Biochemist: The target is a chagasin domain-containing proteinase inhibitor, family I42, from Clostridium felsineum.
Target sequence: MNSKDYGILLITTGINKIKLGEEVWIILDGNPSTGYNWKLDFEDSGIYRVQESFFLPSRTESVGTKGKAIWILKATDKGETVVSLNYARSFDKKPIKNVAYSIVVE
Starting nanobody: QVQLQESGGGLVQPGGSLRLSCAASGFTFSDYVMRWYRQAPGEEREFVAFINQNGGSTNYADSVKGRFTISRDNGKNTLYLQMNSLKPEDTAVYFCVAINSSVKQSWGQGTQVTVSS

Structure prediction before any mutation:
Amino acid sequence: MNSKDYGILLITTGINKIKLGEEVWIILDGNPSTGYNWKLDFEDSGIYRVQESFFLPSRTESVGTKGKAIWILKATDKGETVVSLNYARSFDKKPIKNVAYSIVVE
Amino acid sequence: QVQLQESGGGLVQPGGSLRLSCAASGFTFSDYVMRWYRQAPGEEREFVAFINQNGGSTNYADSVKGRFTISRDNGKNTLYLQMNSLKPEDTAVYFCVAINSSVKQSWGQGTQVTVSS
Repeated sequence: MNSKDYGILLITTGINKIKLGEEVWIILDGNPSTGYNWKLDFEDSGIYRVQESFFLPSRTESVGTKGKAIWILKATDKGETVVSLNYARSFDKKPIKNVAYSIVVE
Repeated sequence: QVQLQESGGGLVQPGGSLRLSCAASGFTFSDYVMRWYRQAPGEEREFVAFINQNGGSTNYADSVKGRFTISRDNGKNTLYLQMNSLKPEDTAVYFCVAINSSVKQSWGQGTQVTVSS
């Protein structure tokens, strides 16, 4: 049985069907040294919660380290929702990137 | 190679305390976020606690909040779990887990905690 590097990774190209109580992962490329960060638009506390959120910089000695922004969500109730994230500077209303994940918790 | 070795498990009475340790080697410990998971016989693995790279952010499963404390000593390359007010339902094998910059999880071997009269 092949091991996974991470749990269930959410995809943008379809509906993510997940079981109640499962951990699911969002992994997005970012570079916070540019002042841009990923921000989850809002948390849907009825269908899921954000269990963990953190940034893993690439191992380099250079300034301006790129890395991975990670959210680990837990499915807390059955239903349908969309998880939206924006890549923007602080207090900027106009993001330069947006992603959305359609989730069905069964 | 990431190497994680848990210790500190054992048999304890309900209401007692244990402190688990996870010794880390083969990587730069302070670059990794760390988690504790547990698995009881016949059950799936369950998230217990999370701590970020410098210890500034932690999170806990609802079942352990107020009783368990995750911490780390980056100078000693060691992750800890202080478990207080232990209950029979805390009986499980406890694993430490490291998440590296490539978003890969590395698991320790586990340490058994048994809470029984």
Every structure and binding effect here is computed, not measured, and only experiments could confirm them.

Biochemist: Numbering each chain sequentially as shown, could you give me your verdict on p.Phe50Leu in CDR2 with p.Ser101Val in CDR3: a help, a hindrance, or neither for predicted binding?

Structural biologist: A large hindrance, by prediction. In the starting design, Phe50 rests against the target's Glu52 and Phe54, while Ser101 only grazes Leu56, Pro57, Arg59 and Lys68. With both mutations, the model finds no dependable placement for the nanobody. The old contacts don't show which change is responsible. The start remains the incumbent.

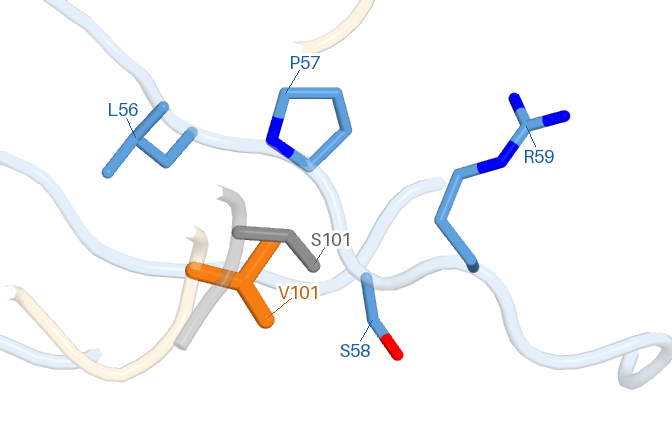
p.Ser101Val near target residues Leu56, Pro57, Ser58 and Arg59; old side chain gray, new one orange, target residues blue. In every panel, a dashed line is a polar contact in that particular model; the text goes by what most predictions agree on, which may be fewer bonds.

Biochemist: Is predicted binding enhanced by p.Val33Phe in CDR1 together with p.Gln105Val in CDR3?

Structural biologist: No, it is greatly diminished in the model. Val33 sits against the target's Phe54 and Leu56, and Gln105 against Trp25. The variant has no trustworthy pose, so its new contacts can't be read. Phenylalanine is much bulkier than valine and may crowd that spot, though the Gln105 mutation could matter as much. The incumbent stands.

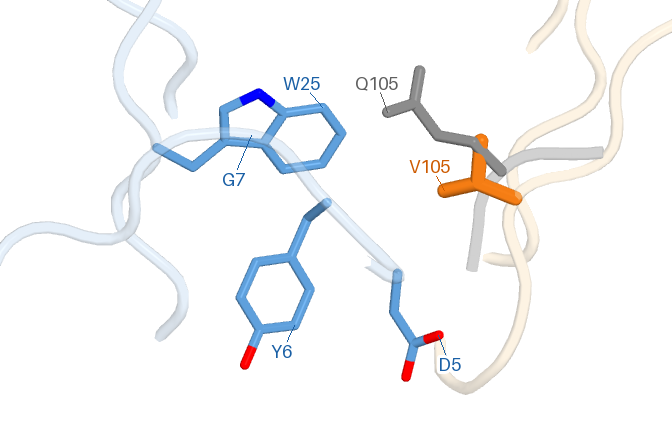
p.Gln105Val, laid onto the earlier design's pose, near target residues Asp5, Tyr6, Gly7 and Trp25.

Biochemist: Could you check whether p.Asp31Gln and p.Arg35Lys in CDR1, plus p.Asn100Val in CDR3, give the target a stronger partner than the incumbent?

Structural biologist: No, a far weaker one is predicted. Asp31 forms a salt bridge with the target's Arg59, and Arg35 bridges Glu23 and Glu52; Asn100 merely brushes Leu56. The mutated complex is left without a reliable arrangement. Glutamine removes the charge that faced Arg59, which may contribute, whereas Lys35 at least stays positive. The trio can't be untangled, and the incumbent is unchanged.

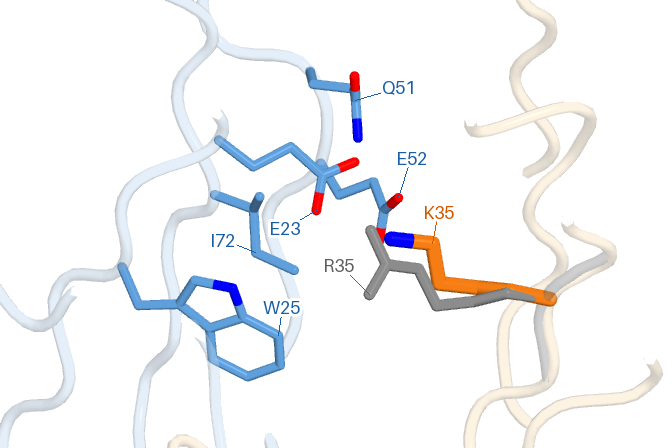
p.Arg35Lys, laid onto the earlier design's pose, near target residues Glu23, Trp25, Gln51, Glu52 and Ile72.

Biochemist: What is your verdict on p.Thr28Trp and p.Arg35Ser, both in CDR1: a help, a hindrance, or neither?

Structural biologist: A hindrance, and a large one in the predictions. Thr28 has no lasting contact with the target, but Arg35 holds its salt bridges to Glu23 and Glu52. Serine is short and uncharged, so it can't replace them, a likely part of the loss. The model can't place this variant with any assurance, and the incumbent is kept.

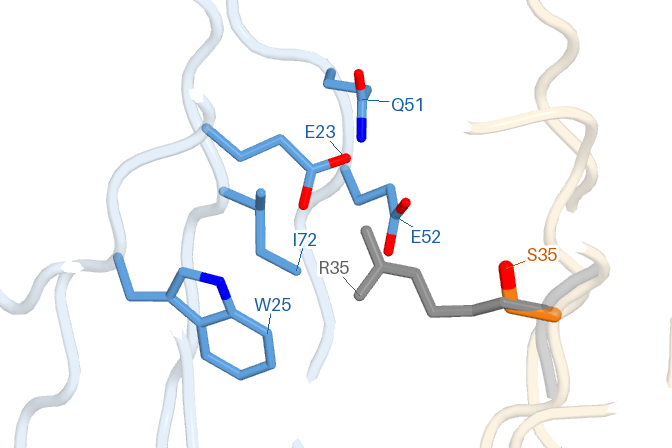
p.Arg35Ser, laid onto the earlier design's pose, near target residues Glu23, Trp25, Gln51, Glu52 and Ile72.

Biochemist: Is binding to the target enhanced by p.Ile99Leu with p.Ser101Tyr, both in CDR3?

Structural biologist: Yes, enhanced, according to the model. Ile99 touches the target's Trp25 and Phe54; Leu99 keeps both and adds Leu56. Where Ser101 made only glancing contact, Tyr101 lies against Arg59 and hydrogen-bonds to it. Tyrosine's size and polar hydroxyl plausibly help, even though Arg35 loses its salt bridge with Glu23. Both mutations carry forward, their shares unresolved, in a new incumbent.

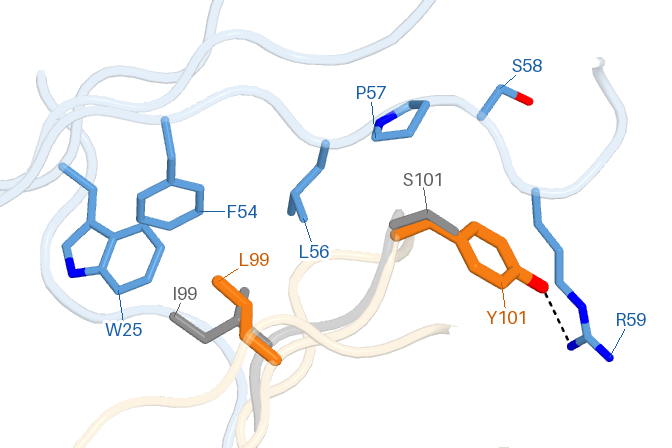
p.Ser101Tyr and p.Ile99Leu near target residues Trp25, Phe54, Leu56, Pro57, Ser58 and Arg59.

Biochemist: Does p.Val33Leu in CDR1 with p.Val103Tyr in CDR3 make a stronger partner than this incumbent?

Structural biologist: No, a much weaker one is expected. Val33 now meets the target's Leu56, while Val103 nestles among Tyr6, Trp25, Lys68 and Ile70. Both replacements are larger, and tyrosine especially so; crowding is a reasonable suspicion. No convincing pose emerges to test it, so the incumbent holds.

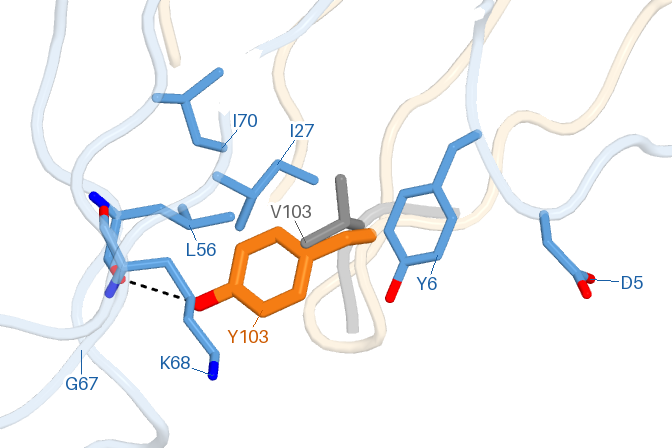
p.Val103Tyr near target residues Asp5, Tyr6, Ile27, Leu56, Gly67, Lys68 and Ile70.

Biochemist: How do you judge p.Arg35Pro in CDR1 and p.Phe50Ile in CDR2: a help, a hindrance, or neither for binding?

Structural biologist: A severe hindrance, as modelled. Arg35 is salt-bridged to the target's Glu52, and Phe50 leans on Phe54. Proline carries no charge to answer that glutamate, which probably hurts; the isoleucine's share is unknown. The predicted complex loses its defined pose. Neither mutation is retained.

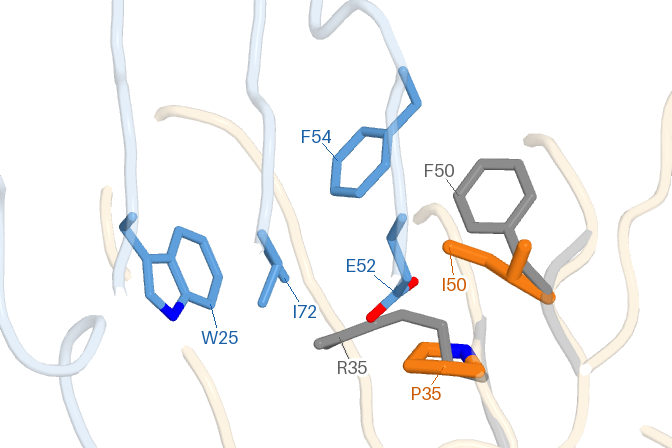
p.Phe50Ile and p.Arg35Pro, laid onto the earlier design's pose, near target residues Trp25, Glu52, Phe54 and Ile72.

Biochemist: Is predicted binding improved by p.Leu99Ile, which restores the starting residue in CDR3, together with p.Ser106Asn in the same loop?

Structural biologist: Yes, improved, though not through the mutated residues' own contacts. Ile99 keeps Trp25 but gives up Phe54 and Leu56, and Asn106 lacks the hydrogen bond Ser106 made to the target's Ser3. Elsewhere, Arg35 regains its salt bridge with Glu23, and Tyr37 a hydrogen bond to it. That regained pairing of opposite charges may explain the gain. Ile99 and Asn106 join Tyr101 in the new incumbent.

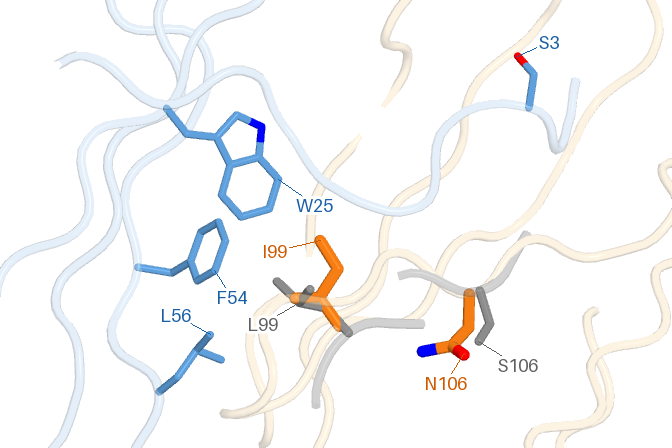
p.Leu99Ile and p.Ser106Asn near target residues Ser3, Trp25, Phe54 and Leu56.

Biochemist: Would p.Asp31Gln and p.Val33Trp in CDR1, with p.Ile99Val in CDR3, be a stronger partner than the incumbent?

Structural biologist: No, a far weaker one, the predictions say. Asp31 touches the target's Arg59, Val33 fits against Phe54 and Leu56, and Ile99 meets Trp25. Tryptophan is far larger than valine and may not fit there, while Val99 is smaller than the isoleucine it replaces. With the pose lost, blame can't be divided. The incumbent remains.

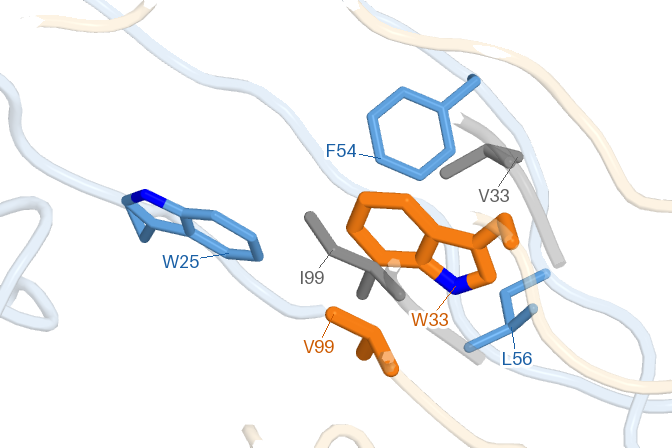
p.Val33Trp and p.Ile99Val near target residues Trp25, Phe54 and Leu56.

Biochemist: And p.Asn100Asp with p.Gln105Arg, both in CDR3: a help, a hindrance, or neither?

Structural biologist: A large hindrance in the model, despite added hydrogen bonds. Residue 100 grazes the target's Leu56 either way. Arg105 keeps Gln105's contact with Trp25 and its backbone pairing with Asp5, and hydrogen-bonds to the backbone of Ser3, Lys4 and Tyr6. Yet Tyr101 loses its backbone hydrogen bond to Lys68, and Phe47 its contact with Glu52. Those losses may outweigh the gains, but the contacts don't settle it. The incumbent stays.

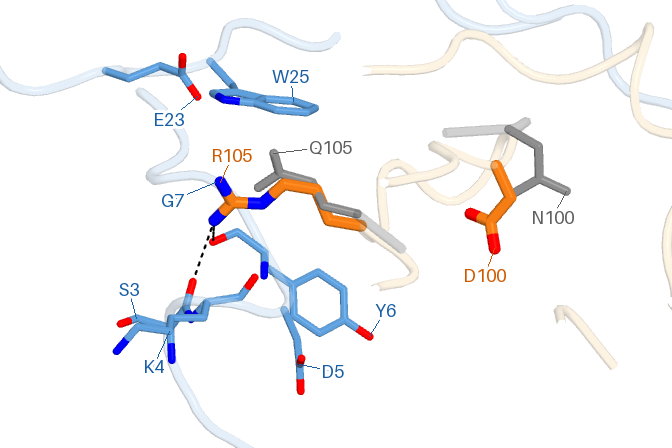
p.Gln105Arg and p.Asn100Asp near target residues Ser3, Lys4, Asp5, Tyr6, Gly7, Glu23 and Trp25.

Biochemist: Is binding enhanced by p.Asp31Glu in CDR1 and p.Ser102Thr in CDR3?

Structural biologist: No, diminished, by prediction, though less drastically than in the previous round. Asp31 touches the target's Arg59; Glu31 has the same charge on a longer side chain but makes no steady contact. Ser102's faint touch on Tyr6 also disappears in Thr102. The altered length may be what costs Glu31 its contact. Neither mutation is adopted.

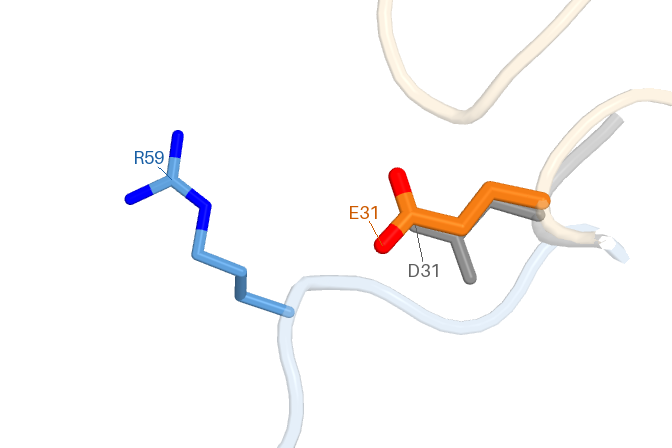
p.Asp31Glu near target residue Arg59.

Biochemist: Could p.Arg35Ser in CDR1, now paired with p.Ser102Asn in CDR3, give a stronger partner than the incumbent?

Structural biologist: No, a much weaker one is forecast. Arg35 again bridges both Glu23 and Glu52 on the target, whereas Ser102 scarcely meets Tyr6. Uncharged Ser35 can't sustain those bridges, the likelier source of trouble, though Asn102 isn't cleared. The model offers no firm binding arrangement, and the incumbent survives.

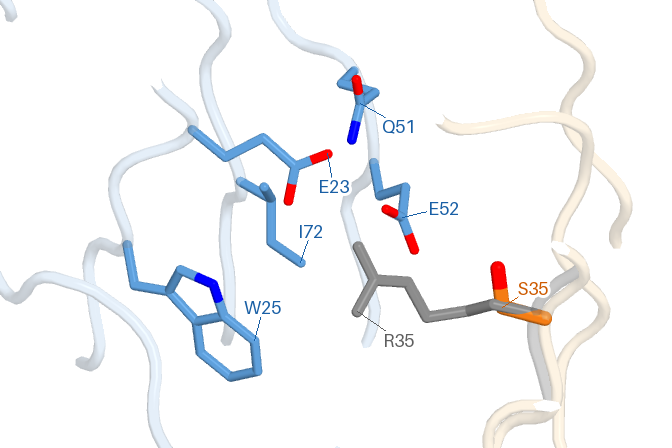
p.Arg35Ser, laid onto the earlier design's pose, near target residues Glu23, Trp25, Gln51, Glu52 and Ile72.

Biochemist: Your verdict on p.Asp31Lys in CDR1 with p.Phe50Leu in CDR2: a help, a hindrance, or neither?

Structural biologist: A hindrance, predicted to be large. Asp31 lies by the target's Arg59, so Lys31 would put positive charge near positive charge, a plausible source of repulsion. Phe50 contacts Glu52 and Phe54, and leucine's effect there can't be separated. The pose becomes too uncertain to interpret. The incumbent is unaltered.

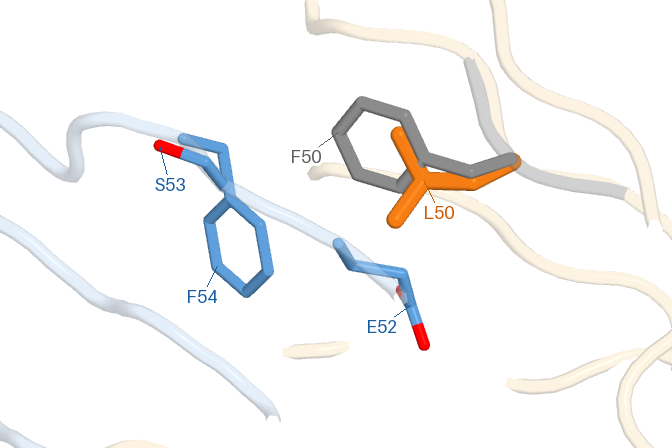
p.Phe50Leu, laid onto the earlier design's pose, near target residues Glu52, Ser53 and Phe54.

Biochemist: Is predicted binding enhanced by p.Arg35Lys in CDR1 with p.Phe50Asn and p.Asn59Gln in CDR2?

Structural biologist: Yes, enhanced, in the model's estimate. Lys35 keeps the salt bridge with the target's Glu52, gives up the one with Glu23, and gains contact with Phe54. Asn50 trades Phe50's contacts with Glu52 and Phe54 for a hydrogen bond to Glu52. Asn59 hydrogen-bonded to the backbone of Gln51; Gln59 instead bonds to Ser53, side chain and backbone, and touches Glu52. Polar and positive groups plausibly suit this acidic, polar patch. All three mutations carry forward in a new incumbent, without individual credit.

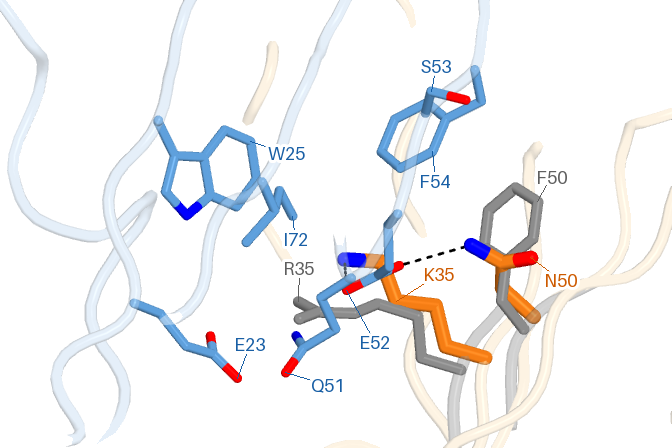
p.Arg35Lys and p.Phe50Asn near target residues Glu23, Trp25, Gln51, Glu52, Ser53, Phe54 and Ile72.

Biochemist: Does p.Asn50His with p.Gln53Trp, both in CDR2, and p.Ile99Val in CDR3 yield a stronger partner than the incumbent?

Structural biologist: No, a weaker one, the model suggests. His50 keeps the hydrogen bond to the target's Glu52 and adds contact with Phe54. Trp53, however, swaps Gln53's hydrogen bond to the Phe55 backbone for contacts with Pro57 and Thr60. Val99 only skims Leu56, where Ile99 also met Trp25 and Phe54; its smaller side chain may explain that part. The incumbent is retained.

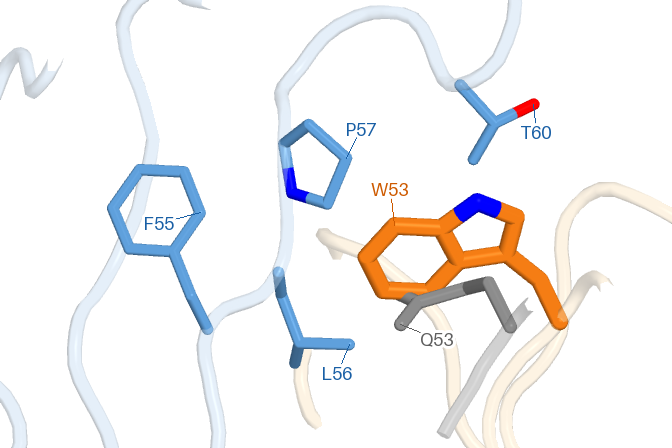
p.Gln53Trp near target residues Phe55, Leu56, Pro57 and Thr60.

Biochemist: Would you call p.Ile99Leu with p.Tyr101Lys, both in CDR3, a help, a hindrance, or neither?

Structural biologist: A large hindrance, on the computed evidence. Leu99 keeps Ile99's contacts with the target's Trp25, Phe54 and Leu56. Tyr101 sits against Pro57, Ser58, Gly67 and Lys68 and forms a backbone hydrogen bond to Lys68; Lys101 only skims Leu56, Pro57 and Ser58. A second positive charge near Lys68 is probably unwelcome. The incumbent keeps Ile99 and Tyr101.

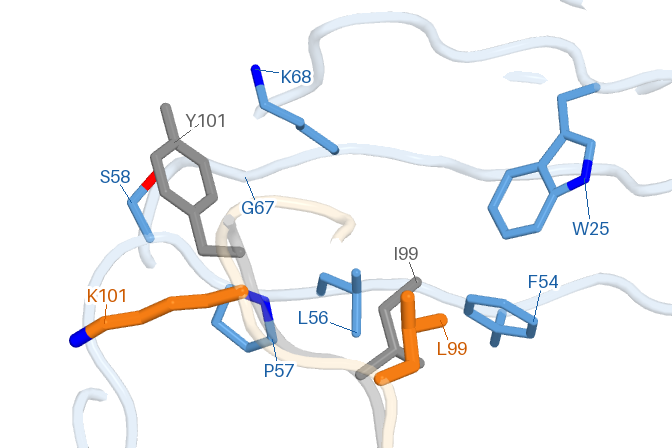
p.Tyr101Lys and p.Ile99Leu near target residues Trp25, Phe54, Leu56, Pro57, Ser58, Gly67 and Lys68.

Biochemist: Is binding enhanced by p.Tyr101Ala with p.Val103Thr, again in CDR3?

Structural biologist: No, it is predicted to be essentially unaltered. Ala101 loses Tyr101's contacts and backbone hydrogen bond, touching only Leu56 on the target. Thr103 keeps Val103's contact with Lys68 and exchanges Tyr6 and Trp25 for Ile27. Threonine is close to valine in size, which may help it fit. Why the pair breaks even isn't clear from the contacts. The incumbent is not replaced.

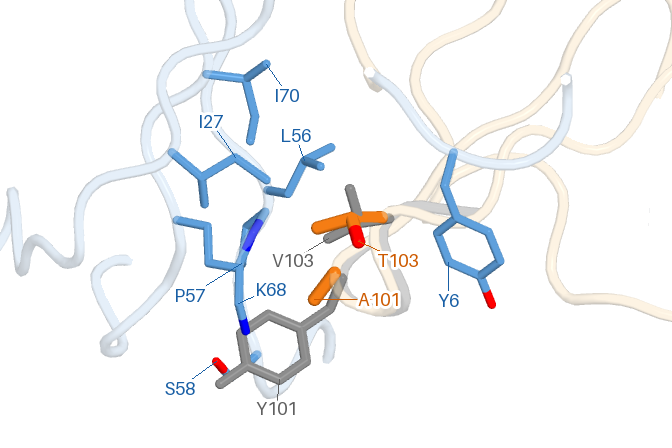
p.Val103Thr and p.Tyr101Ala near target residues Tyr6, Ile27, Leu56, Pro57, Ser58, Lys68 and Ile70.

Biochemist: Could p.Tyr101Ser and p.Val103Gly, at the same two positions, make a stronger partner than the incumbent?

Structural biologist: No, a far weaker one is anticipated. Tyr101's contacts around Pro57 and Lys68 are at stake, as are Val103's with the target's Tyr6, Trp25 and Lys68. Glycine has no side chain to fill Val103's place, a likely contributor. The model can't fix a pose, so the two effects stay entangled. The incumbent persists.

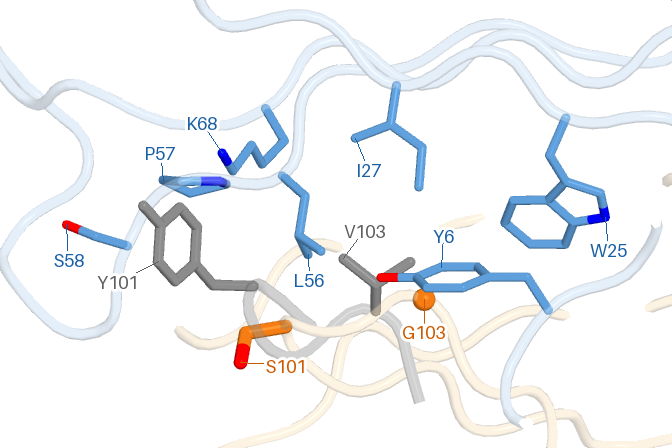
p.Tyr101Ser and p.Val103Gly near target residues Tyr6, Trp25, Ile27, Leu56, Pro57, Ser58 and Lys68.

Biochemist: What about p.Ile99Leu with p.Gln105Tyr in CDR3: a help, a hindrance, or neither?

Structural biologist: A hindrance, the predictions indicate, though not among the largest. Leu99 keeps the target's Phe54 and Leu56 but loses Trp25. Tyr105 retains Gln105's contact with Trp25 and adds Asp5. Meanwhile, Tyr37 loses its contact and hydrogen bond with Glu23, and Lys35 its contact with Glu52. Weaker engagement of those acids may account for the drop. Neither mutation is taken up.

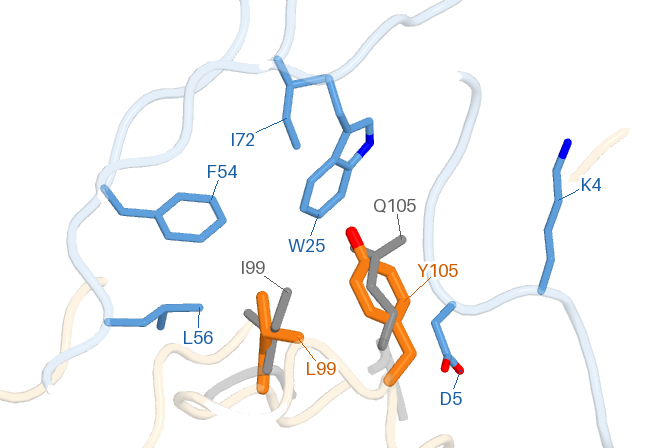
p.Gln105Tyr and p.Ile99Leu near target residues Lys4, Asp5, Trp25, Phe54, Leu56 and Ile72.

Biochemist: Which design ends up as the overall best, and what does it contain?

Structural biologist: The incumbent from the Lys35, Asn50 and Gln59 round, which also carries Tyr101 and Asn106. Its predicted advantage over the start is large.
Best design: QVQLQESGGGLVQPGGSLRLSCAASGFTFSDYVMKWYRQAPGEEREFVANINQNGGSTQYADSVKGRFTISRDNGKNTLYLQMNSLKPEDTAVYFCVAINYSVKQNWGQGTQVTVSS

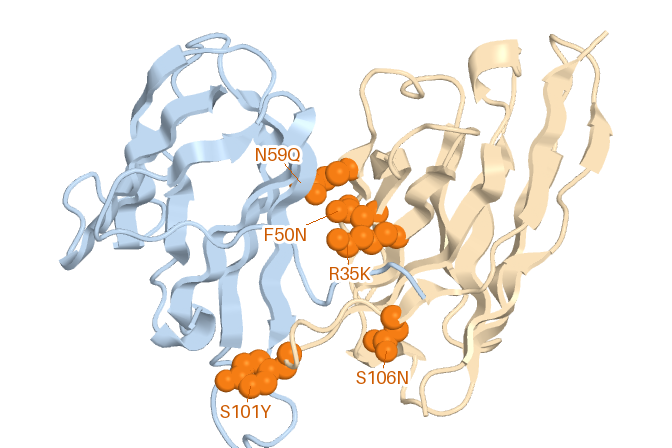
The whole final complex, target pale blue and nanobody pale orange, with side chains that differ from the start as orange spheres.

Biochemist: So what does this target want from a binder?

Structural biologist: The predictions favor a positive side chain at 35, facing the target's Glu23 and Glu52. Lysine succeeds only alongside Asn50 and Gln59, while serine and proline appear only in losing rounds. Nearby, polar Asn50 and Gln59 suit Glu52 and Ser53, and Gln53 is worth keeping for its bond to the Phe55 backbone. Tyr37 and Phe47 also touch this patch, but were never varied.

Against Trp25, Phe54 and Leu56, the predictions favor compact Val33 and a full-sized aliphatic at 99. Larger residues at 33 and valine at 99 are best avoided; leucine at 99 has mixed results. At 103, valine or threonine looks suitable, but glycine and tyrosine don't. Tyr101 is favored near Pro57 and Lys68, where lysine is a poor choice, although alanine holds level beside Thr103. Gln105 outlasts valine, arginine and tyrosine. Asp31 outlasts every substitute, though its contact with Arg59 is absent from the final interface. Since every round combines mutations, these are leanings to test one at a time.